# A minibinder for a Streptomyces helix-turn-helix protein

We begin with a helical minibinder of 82 residues: SKALKSIMKSLGKKGLKTLKKLNSKDAKKAKKVLKKMAKGKKIKDVTEDDIDDLIDYFFENSSSPEFFELLTLAIVVKIIMQ

Its target is a helix-turn-helix domain-containing protein from Streptomyces: MPTAGERDYERLATLARRRRAELGLALNDVNAKAGGLSNRTWQRVEKGLEIRETNYVKIDGLLQWAPGSCLLVLDGGDPVPVADAADAPGFQKSPIPLSPDERAEQAREAVQLALVGTAKGATAEEIRAWSDQAVQELRKRGLI

Backbone model:
């Protein structure tokens, strides 16, 4: 855990990966270029590496966060999704992305389906346990 | 174990089919690992770092159902290898 005053690049990486999963975005050259970034720069953020200060606002745009959210996250704050910014008085409420529970259930079902077709010799109990562990691992890595 | 080998072999075969027409540097790197798993003989040569690299590659394209399936298989392989 970083000390006070140190930027928390791992926290930003985790939250950025999680947000990308919420939005259903692929981390590729096409999507990065649409946000004015190289795929390499986007990958560095998601790996917990520092990028140029001026590029964080471009990451915010890609992730549909209000400008400045990456820097807030680095300082221990929370990102401000554009939809939540639109909830301010006088703004129309935007749809909310999938909840954490919905993402976890979707992932668990996908893992179970994949394992049933591939895991010769595995018991139903093993498939369930591996599916539960896979969901936990995906969350730990910020991938859902 | 029998399940790990089966999952890795399936991941390798499905992965090579999905990546068949992709020739980027990252795709070629992923194919090298997938070939080791698909053939079965070199499964023990596949490292956890190789699996981490596959996870990263597949997640970059996780909006595709085929890549999401590959991602989940790679995650399970990593869980069992640990």
């Amino acid at each position: 855990m970083p000390t006070a005053g140190e930027r928390d690049y791992e926290r930003l990486a985790t939250l950025a990966r999680r947000r990308r999963a919420e939005l259903g975005l692929a981390l590729n050259d096409v999507n990065a270029k649409a946000g004015g970034l190289s795929n390499r720069t986007w990958q560095r953020v998601e790996k917990g590496l520092e990028i140029r200060e001026t590029n964080y606002v471009k990451i915010d745009g890609l992730l549909q966060w209000a400008p400045g959210s990456c820097l807030l996250v680095l300082d221990g704050g929370d990102p401000v999704p554009v939809a939540d910014a639109a909830d301010a008085p006088g703004f129309q409420k935007s749809p909310i992305p999938l909840s954490p529970d919905e993402r976890a259930e979707q992932a668990r079902e996908a893992v179970q389906l994949a394992l049933v077709g591939t895991a010769k010799g595995a018991t139903a109990e093993e498939i369930r346990a591996w599916s539960d562990q896979a969901v936990q691992e995906l969350r730990k890595r910020g991938l859902i | 174990s029998k399940a790990l080998k089966s999952i890795m072999k399936s991941l390798g075969k499905k992965g090579l089919k999905t990546l068949k027409k992709l020739n980027s540097k990252d795709a070629k790197k992923a194919k090298k690992v997938l070939k080791k798993m698909a053939k079965g003989k070199k499964i023990k040569d596949v490292t956890e770092d190789d699996i981490d690299d596959l996870i990263d590659y597949f997640f970059e394209n996780s909006s595709s159902p085929e890549f999401f399936e590959l991602l989940t298989l790679a995650i399970v392989v990593k869980i069992i290898m640990q």

Every structure and outcome here is a computed prediction, and none has been checked by experiment.

The binder's helix 4 lays T72, L73, I75, V76, I79 and I80 across a largely nonpolar target surface that includes V111, A114, L115, W130 and L138. From helix 1, S6 hydrogen-bonds to the target's backbone at T118 and K120. Helix 3 brings F59 and E60 to target R20 and L27, while its D52 forms a salt bridge with target R141.

We compare each mutant with the parent, meaning the best design so far.

## The middle of helix 4

Introduced into this binder, T72L is a predicted improvement for binding. Threonine touches target V111, whereas leucine also reaches A110 and L138. The larger, nonpolar side chain probably fills this hydrophobic patch better, although binder F68 and V76 lose contact with target A110 and W130, respectively. We keep L72.

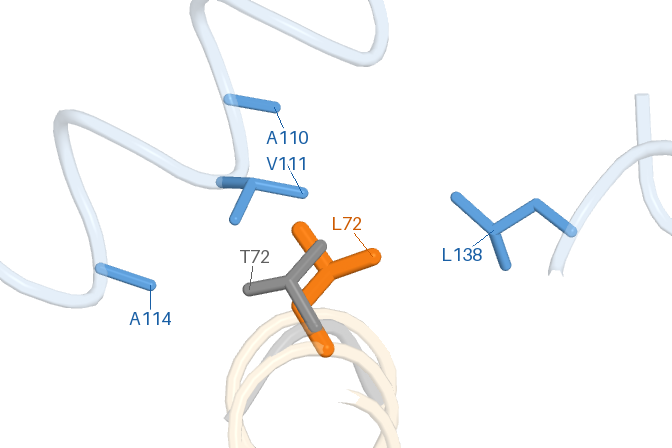
T72L is shown with the old side chain gray, the new one orange, and target A110, V111, A114 and L138 blue. These views use one predicted model apiece and draw its polar contacts as dashes; the text goes by what most predictions agree on, which may be fewer bonds.

Basically, combining S6N, E69Q and L73Y pushes predicted binding far downward. In the parent, S6 bonds to the target's backbone, L73 rests against target A114, and E69 grazes that alanine. The mutant cannot be placed reliably. Tyrosine may be too bulky, or asparagine may spoil the hydrogen bonds. The parent stays.

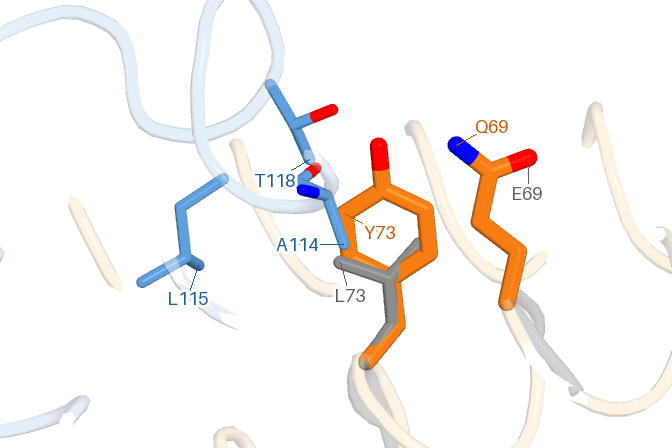
L73Y and E69Q are laid onto the parent's pose beside target A114, L115 and T118.

## Helix 3 and the adjoining loop

S62L, in the loop before helix 4, has an essentially neutral influence on modelled binding. Serine has no stable partner, and leucine only brushes target A21. Contacts appear elsewhere, including binder V76 with target W130, but bring no clear benefit, so the parent is unchanged.

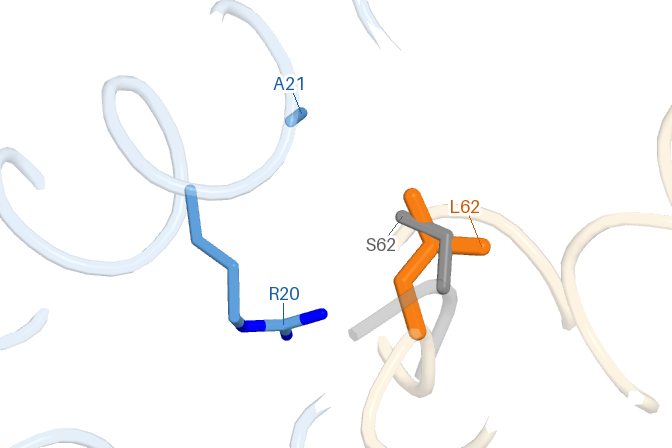
S62L appears near target R20 and A21, with the old binder laid onto the new pose.

The mutant pairing S62L with F68M is classed as affinity-enhancing in the prediction. Neither position holds a lasting target contact before or after, so the contacts do not explain the gain. Since S62L alone is neutral, the methionine on helix 4 probably matters, by itself or together with the leucine. Both go forward.

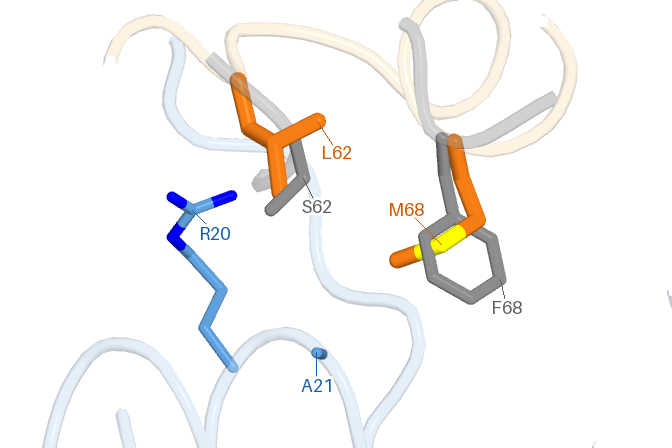
S62L and F68M are shown with target R20 and A21, the old binder superimposed on the new pose.

Consider E60N. Relative to the parent, predicted affinity is neither clearly raised nor lowered. By now E60 has no steady hold on the target. Asparagine restores a hydrogen bond to target L27, but it joins two backbones and does not use the new side chain. Binder M68 also meets target F91. We retain the parent.

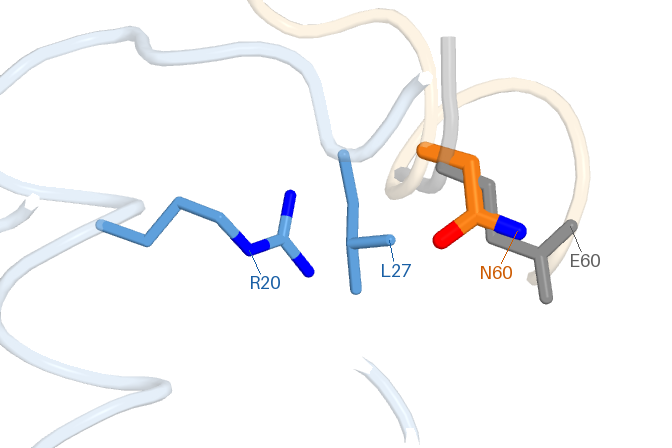
E60N sits beside target R20 and L27, with the old binder laid onto the new pose.

For F59D with I79L and I80V, the computed verdict is strongly destabilizing for binding. The parent's F59 lies against target R17 and L143, I79 against Q133 and E137, and I80 against W130. No dependable pose emerges for the mutant. Reshaping both isoleucines may loosen helix 4, but we cannot separate that from the change at 59, and we drop all three.

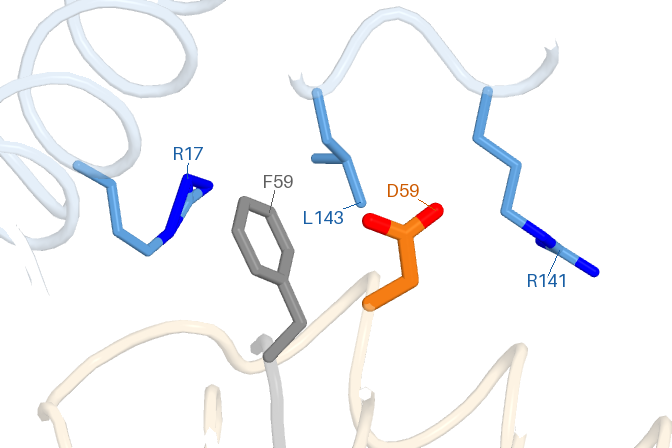
F59D is shown with target R17, R141 and L143.

Introduced together, F59S, E69G and I75H are a large setback for predicted binding, and the parent stands. With the mutant's placement uncertain, we reason from the old contacts. Histidine puts a polar ring where I75 fits against target A134, E137 and L138. Glycine may weaken helix 4 near target A114, and serine removes the ring beside target L143. Any of these could contribute.

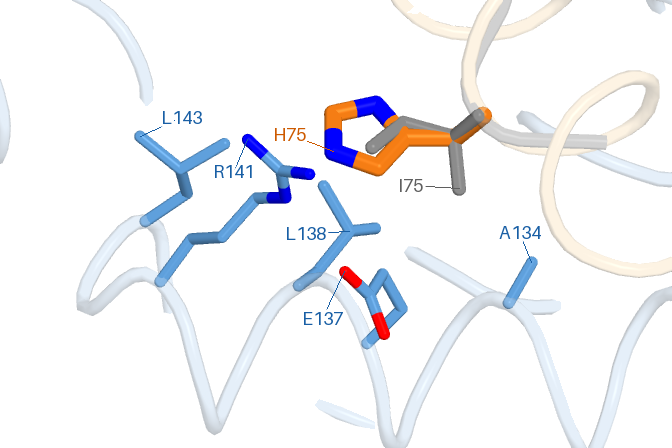
I75H is laid onto the parent's pose among target A134, E137, L138, R141 and L143.

## Along the target from W130 to L143

Basically, A3P, F59E and L71F together push expected binding upward. On helix 1, proline keeps alanine's contacts with target A122 and W130. Glutamate at 59 trades contacts with target R17 and L143 for a salt bridge to R141. Where L71 only skims target L143, phenylalanine settles against both L138 and L143.

The pose shifts too: binder D52 gives up its bridge to R141, and binder I75 moves from target L138 to R141. Plausibly F71 covers the nonpolar patch while E59 takes over the charge pairing, though no mutation is isolated. All three enter the parent.

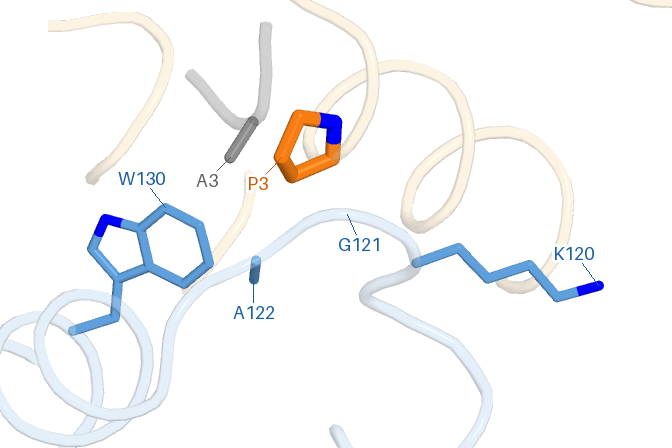
A3P is shown with target K120, G121, A122 and W130.

Within the binding region, S6M, I55W and I79S strongly disfavor modelled binding, leaving no trustworthy pose. Methionine lacks the hydroxyl that S6 offers the target's backbone, and serine gives up much of the surface I79 presents to target Q133 and A134. Tryptophan adds bulk where I55 just reaches target R141. Each is a possible cause, and none is kept.

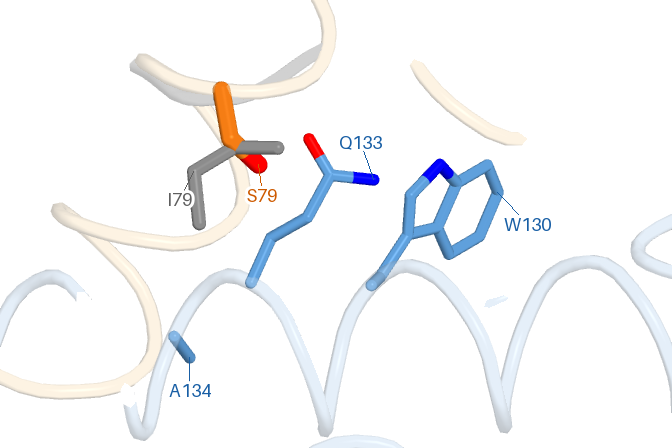
I79S is laid onto the parent's pose near target W130, Q133 and A134.

## Around target L27 and R141

The mutant carrying Y57F and E60N is classed as affinity-neutral in the prediction. Neither helix 3 position engages the target consistently before or after, which fits the lack of effect. We leave the parent as it is.

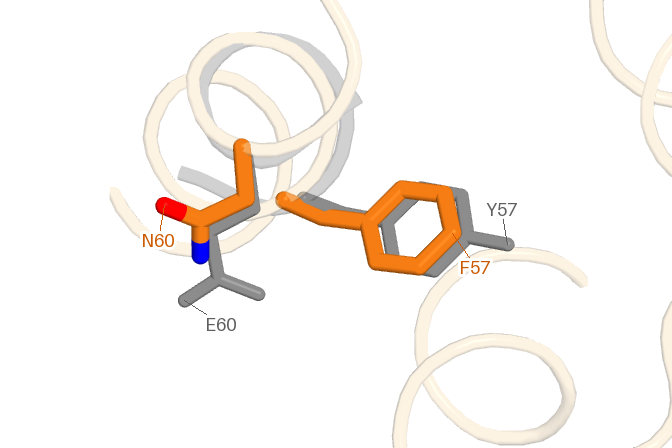
E60N and Y57F are shown with no target residue close enough to draw.

Now consider K14M, E60N and S63N. Relative to the parent, predicted affinity is raised. Position 14 grazes target T118 with either side chain. Position 60, previously disengaged, now leans on target L27 and bonds to it backbone to backbone. Position 63 exchanges a faint touch on target P89 for packing against A26, and the backbone of binder E59 bonds to target R20.

A closer fit along this target loop may explain the gain. Because E60N is neutral in earlier parents, it probably needs help if it contributes at all. We carry all three forward.

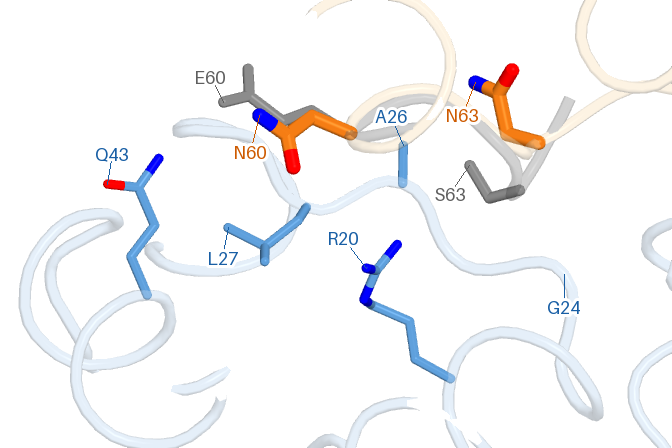
E60N and S63N appear with target R20, G24, A26, L27 and Q43, the old binder laid onto the new pose.

For I55Q, E59D and I75V, the computed verdict is strongly destabilizing for binding. Glutamine gains a hydrogen bond to target R141, and aspartate keeps the salt bridge there, but position 59 loses target R20 and L143. Valine retains target A134 and E137 while losing R141. The pose shifts, releasing target A26, L27 and A114. Shorter side chains at 59 and 75 may seat the binder less well, so we stay with the parent.

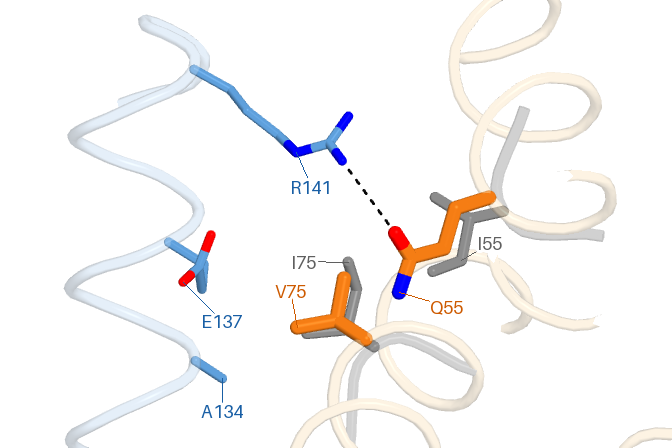
I75V and I55Q are shown with target A134, E137 and R141.

## The flanks of the interface and helix 2

Introduced into the parent, K2W, S64E and I80W are a major predicted setback, and we discard them. Loop residues K2 and S64 make only glancing contact with target K120 and P89, whereas I80 rests on W130. Tryptophan at 80 may crowd that ring, but without a reliable pose this remains a guess.

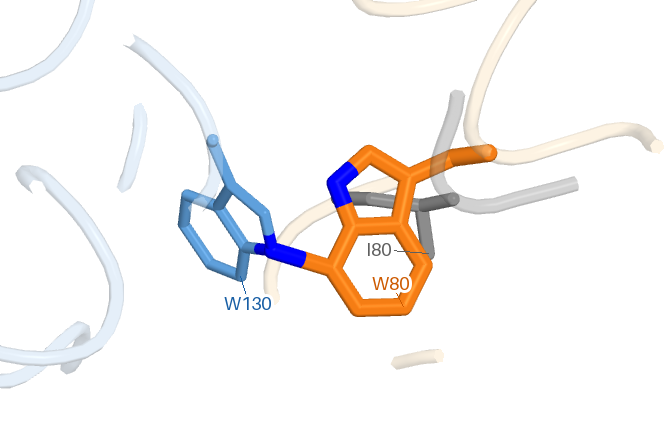
I80W is shown beside target W130.

Basically, N60I, E69N and I75N push predicted binding sharply downward, with no convincing placement. Asparagine at 75 would make the contact with target A134 more polar, and branched isoleucine at 60 might disturb the backbone bond to target L27. E69 hardly reaches target A114, but replacing it could affect its helix. The parent stays.

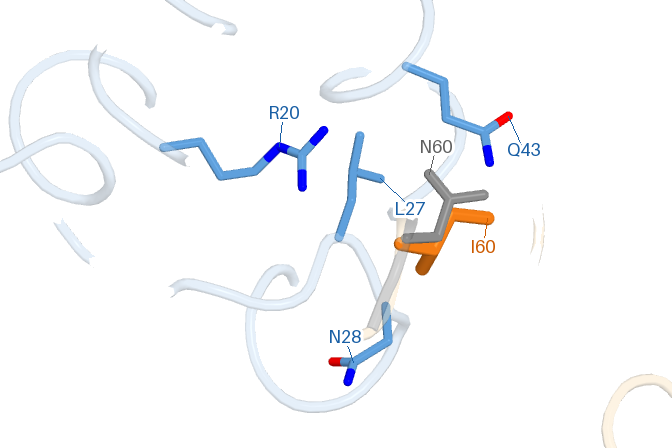
N60I is laid onto the parent's pose near target R20, L27, N28 and Q43.

Within the binding region, S10F, I55R and P65D heavily disfavor modelled binding, and we set them aside. The mutant's pose is unresolved. Phenylalanine may not fit where S10 meets target T118, arginine at 55 may repel target R141, and aspartate replaces a proline nestled against target P89.

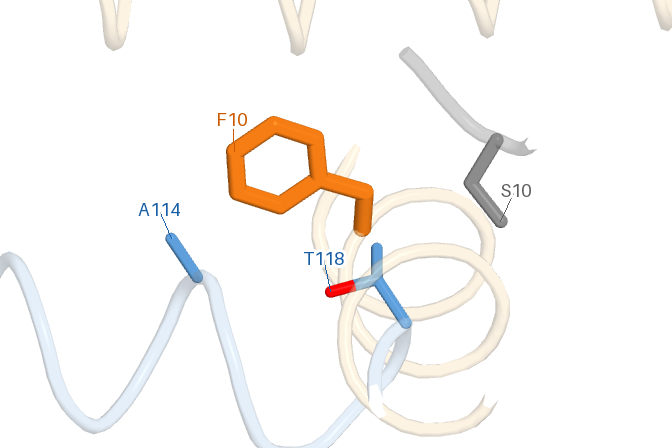
S10F is laid onto the parent's pose beside target A114 and T118.

The M37L mutant is classed as affinity-neutral in the prediction. This helix 2 position has no persistent target contact as either methionine or leucine, and we keep methionine.

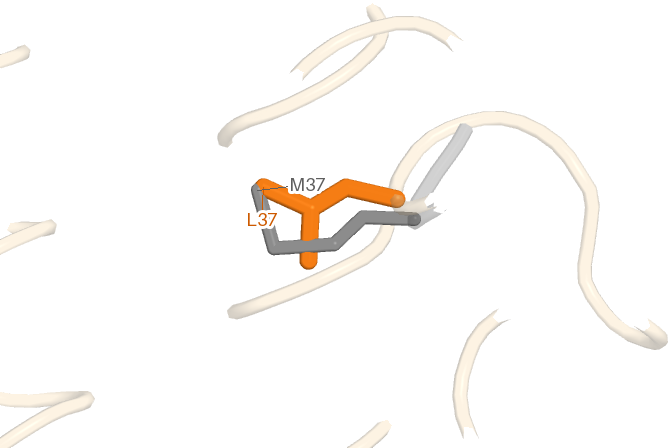
M37L is shown with no target residue near enough to draw.

## The whole interface

The best design carries A3P, K14M, F59E, E60N, S62L, S63N, F68M, L71F and T72L. Its interface is modelled with confidence, and it is predicted to bind far better than the start.

Here is its sequence: SKPLKSIMKSLGKMGLKTLKKLNSKDAKKAKKVLKKMAKGKKIKDVTEDDIDDLIDYFENNLNSPEFMELFLLAIVVKIIMQ

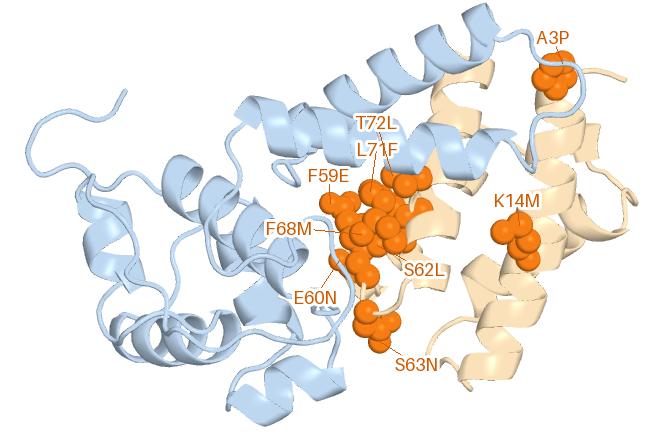
The final complex shows the target in pale blue and the binder in pale orange, with side chains that differ from the start as orange spheres.

So what does this target want? The predictions favor a hydrophobic face on binder helix 4. The clearest evidence is for leucine at 72, against target A110, V111 and L138. Around it, M68 meets target F91, F71 covers L138 and L143, and L73, I75, V76, I79 and I80 follow the target surface around A114, W130 and A134.

At the edges, the favored design keeps small serines at 6 and 10 by target T118. It has glutamate at 59 for target R141, and asparagines at 60 and 63 along target L27 and A26, although these choices are supported only in combinations.

With the same caution, the predictions argue against smaller or polar residues at binder position 75, replacing the isoleucines at 55, 79 and 80 or the glutamate at 69, and adding bulk at 6, 10 or 73. They favor preserving the close nonpolar fit and arranging polar contacts around it.